The target was a bacterial MoaD/ThiS family protein, or possibly one domain of it.

Target sequence: METIMTRILYFGRVGERLGPDGRLELPVGGLAVREIRRRLAARDEVAADALLRPDVRASVDLVVVGEDALARPDQEIAFFSLFSGG

Starting nanobody, numbered sequentially along the chain: EVQLVESGGGLVQTGGSLRLSCTASGSIRSFPTLGWYRQVPGTQYELVAGIIDDGSTIYEDSVKGRFTISRDNAKNTLYLQMNSLKPEDTGMYYCAGLSLRRMSYSWGQGTQVTVSS

Predicted starting complex, target first:
Amino acid sequence: METIMTRILYFGRVGERLGPDGRLELPVGGLAVREIRRRLAARDEVAADALLRPDVRASVDLVVVGEDALARPDQEIAFFSLFSGG
Amino acid sequence: EVQLVESGGGLVQTGGSLRLSCTASGSIRSFPTLGWYRQVPGTQYELVAGIIDDGSTIYEDSVKGRFTISRDNAKNTLYLQMNSLKPEDTGMYYCAGLSLRRMSYSWGQGTQVTVSS
């Protein structure tokens, strides 16, 4: 199975806690958003706290998507939430 | 780039009400998250109320039951209805949203709310 190191963008409170992006090996055929979230969250407790909150949404190629959406390495993938301020 | 402009601030007595408006120069639906933020001089910005793309709302504890956020997509406007105002609600209020298309945050210039005793 081929995988590609893929940049996953973070915005809002997610970005404030984890920085502008995370990196994850994704299969060329993609993974469901729920699995991408789970793998990124598994890195440590800070990542879990930031990504697993109910208000954290996902987008693929600039479209807000649900947990079952497929995301591929050649697409723009982001997790985002409300901005906390400064 | 879609710009956000706040209005509706002013001077009001304790117990009074104000309605803040935030008008987008384009479609407000281009912001999957929108929020009202406030700053009292010498403090950090705090999220007062937020709304996300599924219609869910989030309120800071000190304003729950007194403030209501809402969105009118036809008018490209976000609102904050502020009731039972207290002196501690005094501050500069900002509208801000995440633009996925631009991959950046848009902020308004702010509108001053002053609540006198």

All structures and binding effects were computer predictions, and none was measured.

Once L98T and L100V were made in CDR3, the predicted interaction with the target was undermined. Leu98 had packed against target Phe11 and Phe80, and Leu100 against Phe80. Shorter, β-branched side chains may have covered these rings less well, but the mutant could not be placed reliably, and the starting design remained the running best.

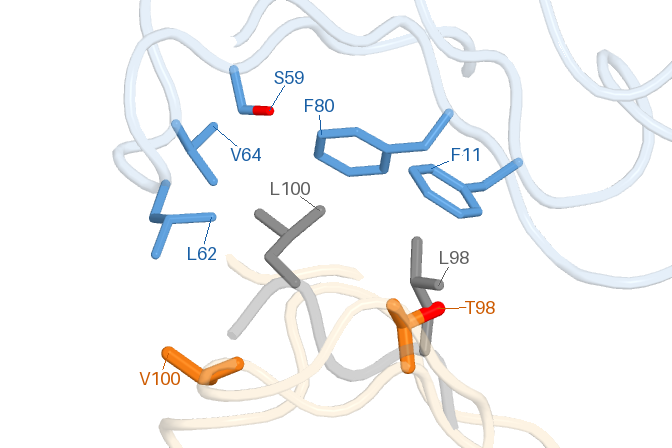
L98T and L100V overlaid on the earlier pose near target Phe11 and Phe80, with old side chains gray, new ones orange and target residues blue. Each close-up shows one of several predicted models, with close polar atoms joined by dashes; only those that persist from model to model count as bonds in the text.

Owing to M103I in CDR3, the modelled complex weakened. Met103 had lain against target Leu9, Phe11 and Glu76. The mutant's pose was uncertain, but the shorter, stiffer isoleucine plausibly could not span these residues.

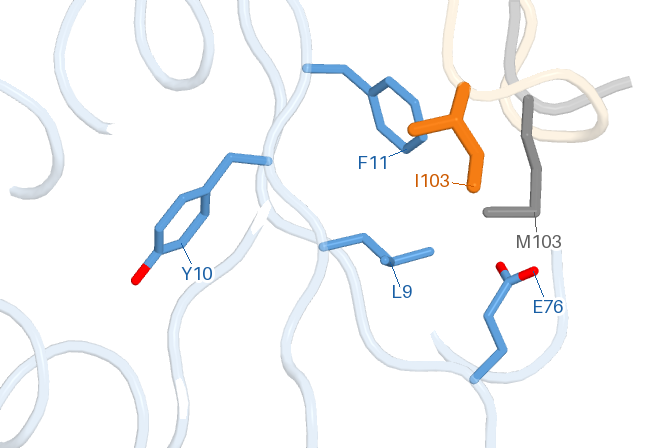
M103I overlaid on the earlier pose near target Leu9, Phe11 and Glu76.

In this binder, the CDR3 edit Y105T reduced predicted binding. Tyr105 had hydrogen-bonded to the backbone of target Gly12 and packed against Gly12 and Phe83. Threonine retained a hydroxyl but not the ring or its reach, and no dependable pose emerged.

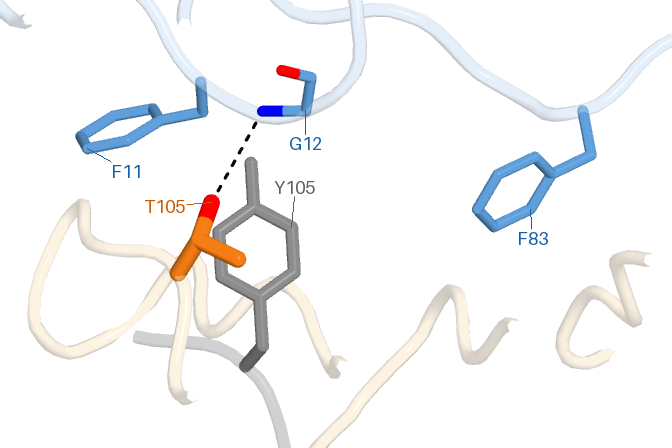
Y105T with target Phe11, Gly12 and Phe83.

Of the running best and the I58Y/L100N mutant, the better predicted binder was the running best. Ile58 in CDR2 had rested on target Asp55 and Leu82. Polar asparagine at 100 seemed a poor partner for target Phe80, although the pairing and an unresolved pose left the cause open.

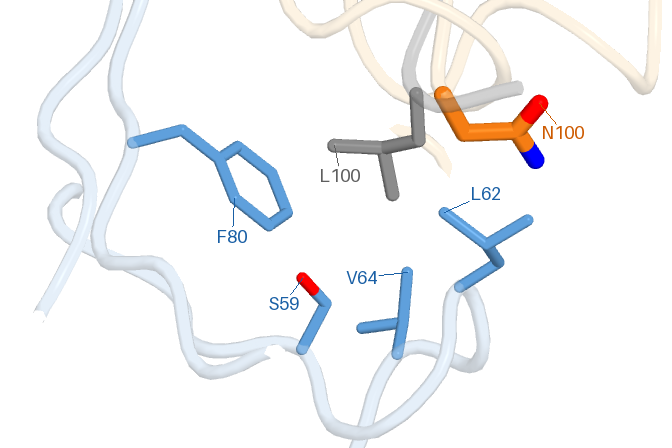
L100N overlaid on the earlier pose near target Leu62, Val64 and Phe80.

Once L100Y was made alone, the computed interaction was undermined. Tyrosine could in principle stack on target Phe80, where leucine had packed, yet the mutant found no clear binding mode. The site may have suited a flexible aliphatic side chain better than a bulky ring.

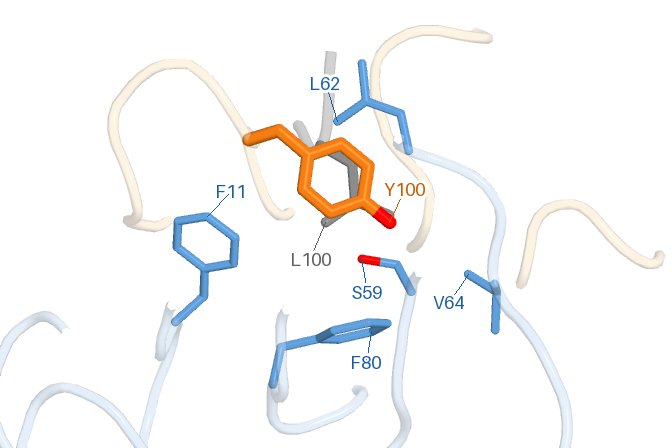
L100Y with target Phe11, Leu62, Val64 and Phe80.

Owing to Y105Q, the predicted complex weakened. Glutamine could still donate a hydrogen bond, but it lacked the flat face that tyrosine had offered target Phe83. Its own contacts could not be established.

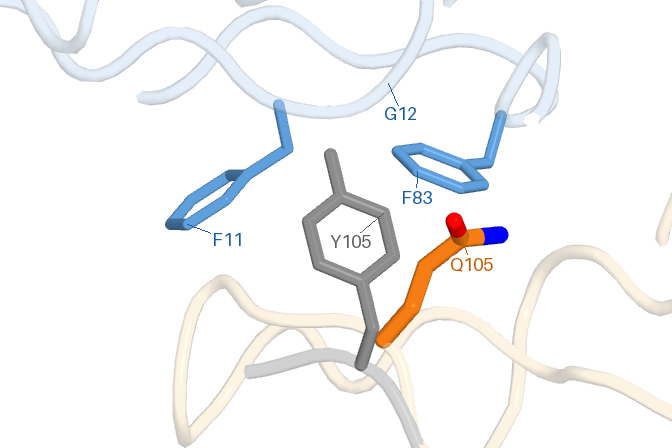
Y105Q overlaid on the earlier pose near target Gly12 and Phe83.

In this binder, I58V with Y105E reduced expected binding and left the pose in doubt. Valine trimmed the side chain that had met target Leu82, while glutamate replaced the ring beside target Phe83 with a charge. Either could have been costly.

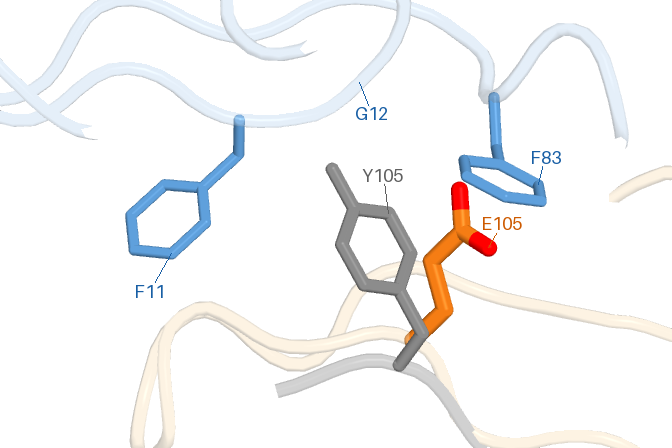
Y105E overlaid on the earlier pose near target Gly12 and Phe83.

Between the running best and the T33L/Y105N mutant, the prediction favored the running best. Thr33 in CDR1 had packed against target Phe80 and Leu82, where leucine may have been too large, and asparagine again removed the ring at 105. No trustworthy structure was available to separate these effects.

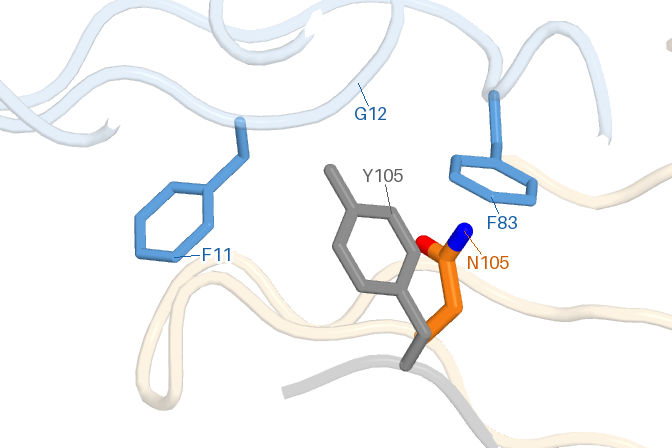
Y105N overlaid on the earlier pose near target Gly12 and Phe83.

Once D53F and D54Q were made in CDR2, the predicted interaction stayed about as strong as in the running best, which was retained. Both aspartates had formed salt bridges with target Arg57. Removing both charges at little apparent cost suggested that these bridges were dispensable, although the mutant's pose was uncertain.

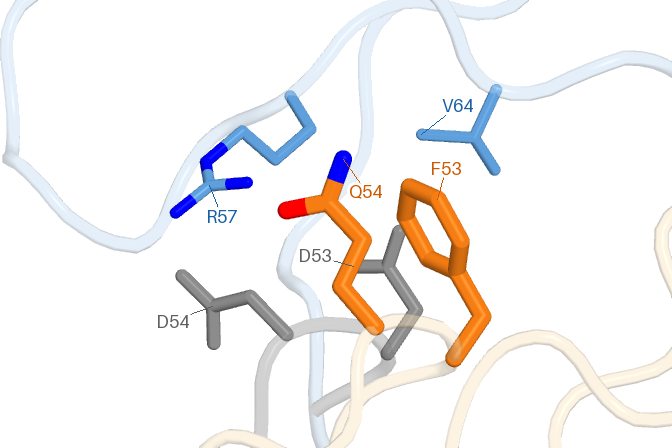
D53F and D54Q with target Arg57 and Val64.

Owing to L34I and Y105L together, the modelled complex weakened, with no well-defined pose. Leu34 in CDR1 had only grazed target Leu82. Leucine at 105 was hydrophobic but not aromatic, hinting that nonpolar bulk beside target Phe83 was insufficient, though the second edit clouded this reading.

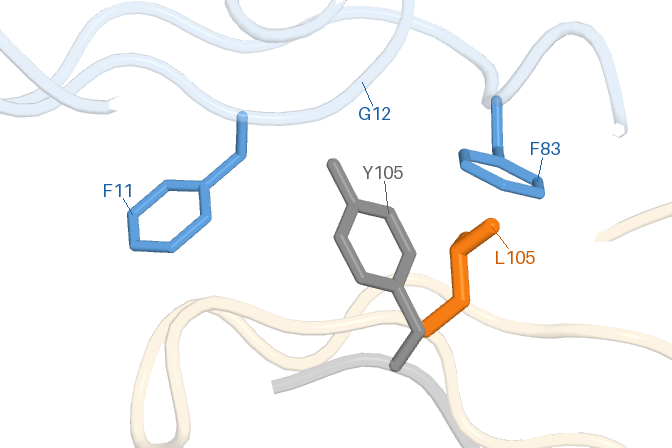
Y105L overlaid on the earlier pose near target Gly12 and Phe83.

In this binder, M103V reduced predicted binding. The mutant could not be positioned with confidence, but valine, like isoleucine, probably fell short of the surface that methionine had covered on target Leu9, Phe11 and Glu76.

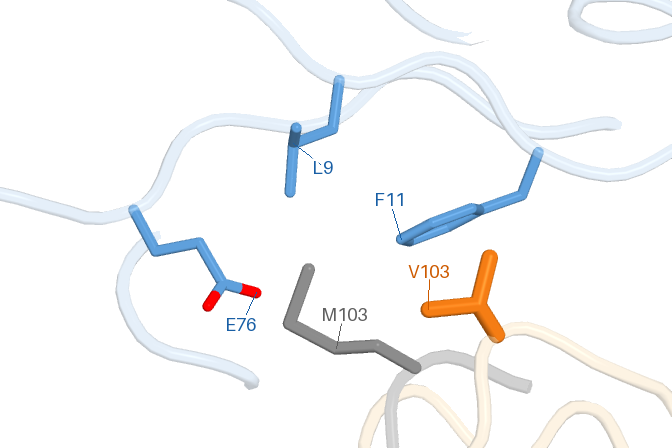
M103V with target Leu9, Phe11 and Glu76.

Of the running best and the T33L/L34N mutant, the running best was expected to bind better. Leucine at 33 may have crowded target Phe80 and Leu82, while a polar residue at 34, which scarcely met the target, may have disturbed the nanobody's own packing. The pose was too uncertain to tell.

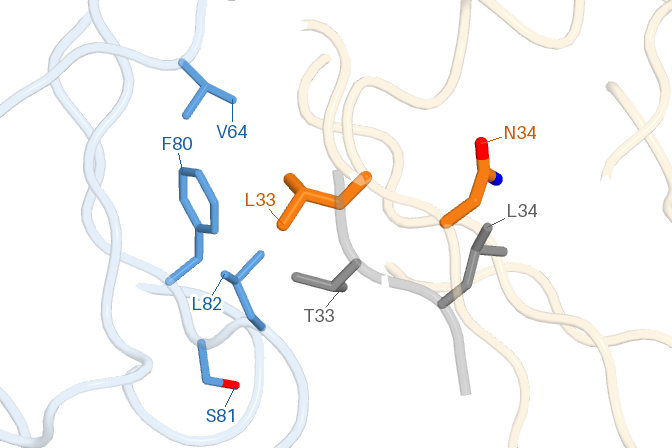
T33L and L34N with target Phe80, Ser81 and Leu82.

Once D53E and Y105M were made, the computed interaction was undermined and the binding mode was unclear. Glutamate preserved the charge that had paired with target Arg57, so the likelier cause was loss of the ring beside target Phe83.

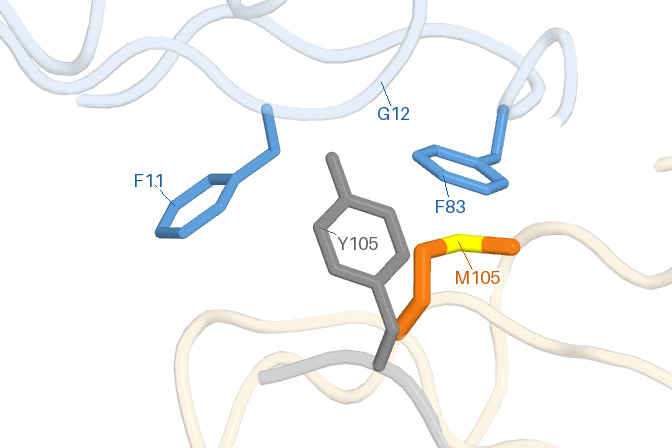
Y105M overlaid on the earlier pose near target Gly12 and Phe83.

Owing to L34G and L100R, the predicted complex weakened. Glycine removed a side chain that had brushed target Leu82, and arginine brought a charge to the nonpolar contact with target Phe80. Without a reliable pose, neither could be singled out.

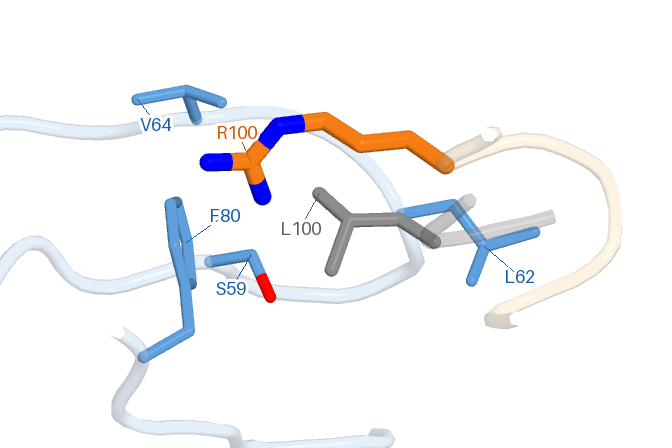
L100R overlaid on the earlier pose near target Leu62, Val64 and Phe80.

In this binder, M103R with Y105F greatly boosted predicted binding, and the mutant became the running best. Arg103 kept methionine's packing against target Leu9 and Phe11 and formed a salt bridge with Glu76, despite lying near the like-charged target Arg7. Phe105 gave up the hydrogen bond to target Gly12 and settled against Leu82, Phe83 and Ser84, suggesting that the ring mattered more than the hydroxyl. In the framework, Trp107 gained contact with target Ser84, while Tyr37 lost its packing on target Phe83. This mutant alone could not apportion the gain between the edits.

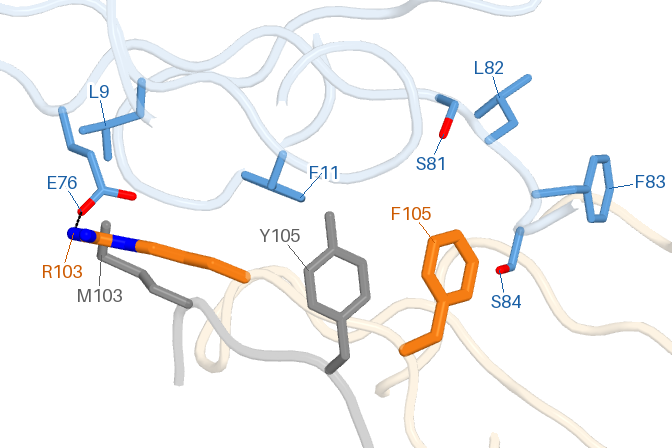
M103R and Y105F with target Leu9, Phe11, Glu76, Leu82, Phe83 and Ser84.

Of the running best and its I51W/S104D mutant, the better predicted binder was the mutant, which was carried forward. Position 51 in CDR2 traded a glancing contact with target Phe83 for one with Leu82, and position 104 in CDR3 lost its faint contact with target Phe11. These contacts did not explain the gain, but the pose also shifted. Binder Pro32 and Thr33 moved onto target Phe80, and Thr33 lost its hydrogen bond to the Leu82 backbone and its packing on Phe83. The hydrogen bond from binder Tyr37 switched from the backbone of target Ser84 to that of Phe83.

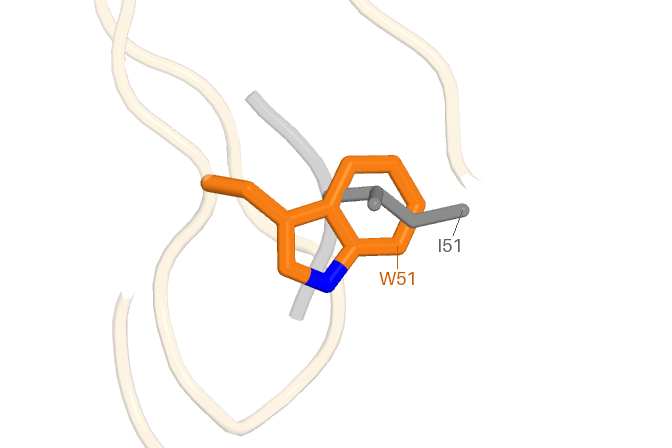
I51W, with no target residue close enough to be drawn.

Once T33S was made, the modelled interaction was strengthened, giving a new running best. Whereas threonine had packed against target Phe80 and Leu82, serine hydrogen-bonded to the Leu82 backbone and packed against Leu82 and Phe83. Removing the methyl group perhaps let the hydroxyl approach more easily. The pose shifted again: binder Tyr37 left target Phe83 to pack and hydrogen-bond at Ser84, framework Leu47 gained contact with Phe83, and binder Pro32 left target Phe80.

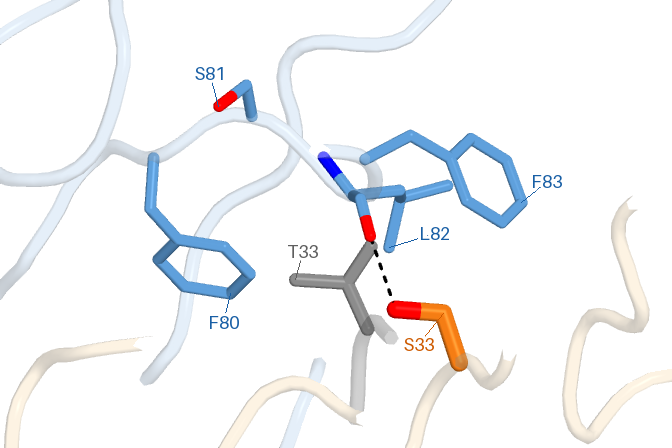
T33S with target Phe80, Leu82 and Phe83.

Owing to I52F and L100I, the predicted complex weakened sharply, and the mutant was set aside. Ile52 in CDR2 had packed against target Leu82 and Phe83, and Leu100 had by then nestled among target Phe11, Leu62 and Phe80. Both edits were hydrophobic, so a mismatch in shape at either site seemed plausible, though no credible pose was obtained.

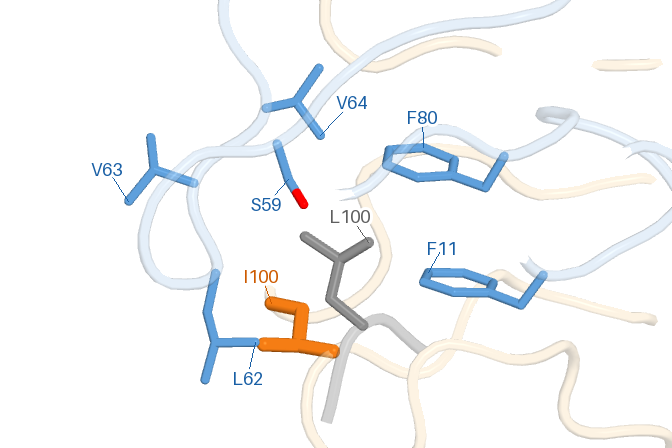
L100I overlaid on the earlier pose near target Phe11, Leu62 and Phe80.

In this binder, the reversion R103M reduced predicted binding, and arginine was kept. Methionine still packed against target Leu9 and Phe11 but could not form the salt bridge with Glu76. This single edit showed that arginine contributed in its own right, most likely through that charge pair.

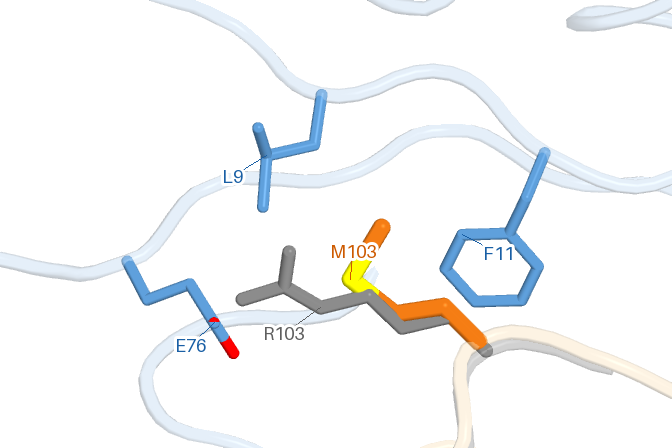
R103M with target Leu9, Phe11 and Glu76.

The best design overall carried T33S, I51W, M103R, S104D and Y105F. It had a confidently modelled interface and was predicted to bind far better than the starting nanobody.

Its sequence was: EVQLVESGGGLVQTGGSLRLSCTASGSIRSFPSLGWYRQVPGTQYELVAGWIDDGSTIYEDSVKGRFTISRDNAKNTLYLQMNSLKPEDTGMYYCAGLSLRRRDFSWGQGTQVTVSS

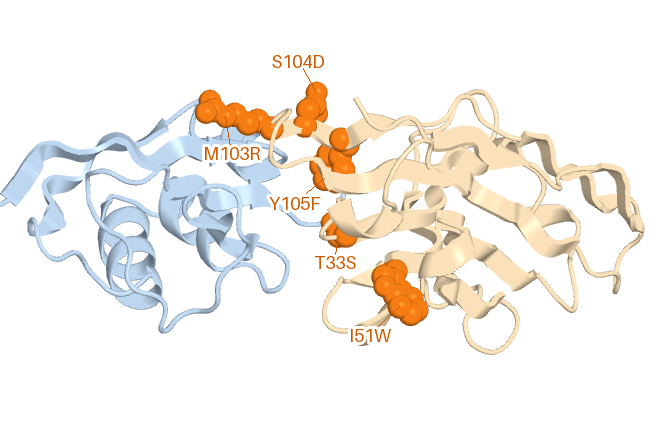
The whole final complex, with the target pale blue, the binder pale orange and side chains differing from the start as orange spheres.

Overall, the predictions favored a binder that covered the target's nonpolar patch around Phe11 and Phe80 and held the Leu82–Ser84 loop. Binder Leu98 and Leu100 served the patch, and no replacement tried there helped. Position 103 did best with a long, positively charged side chain that could lie across target Leu9 and Phe11 and pair with Glu76. The loop favored an aromatic ring at binder position 105 and a small hydroxyl-bearing residue at 33, supported by binder Tyr37, Leu47, Ile52, Ile58 and Trp107. Salt bridges to target Arg57 appeared optional. The predictions argued against short, β-branched residues at 103, nonaromatic residues at 105 and tyrosine at 100 and, from paired edits only, against leucine at 33 and polar or β-branched residues at 100.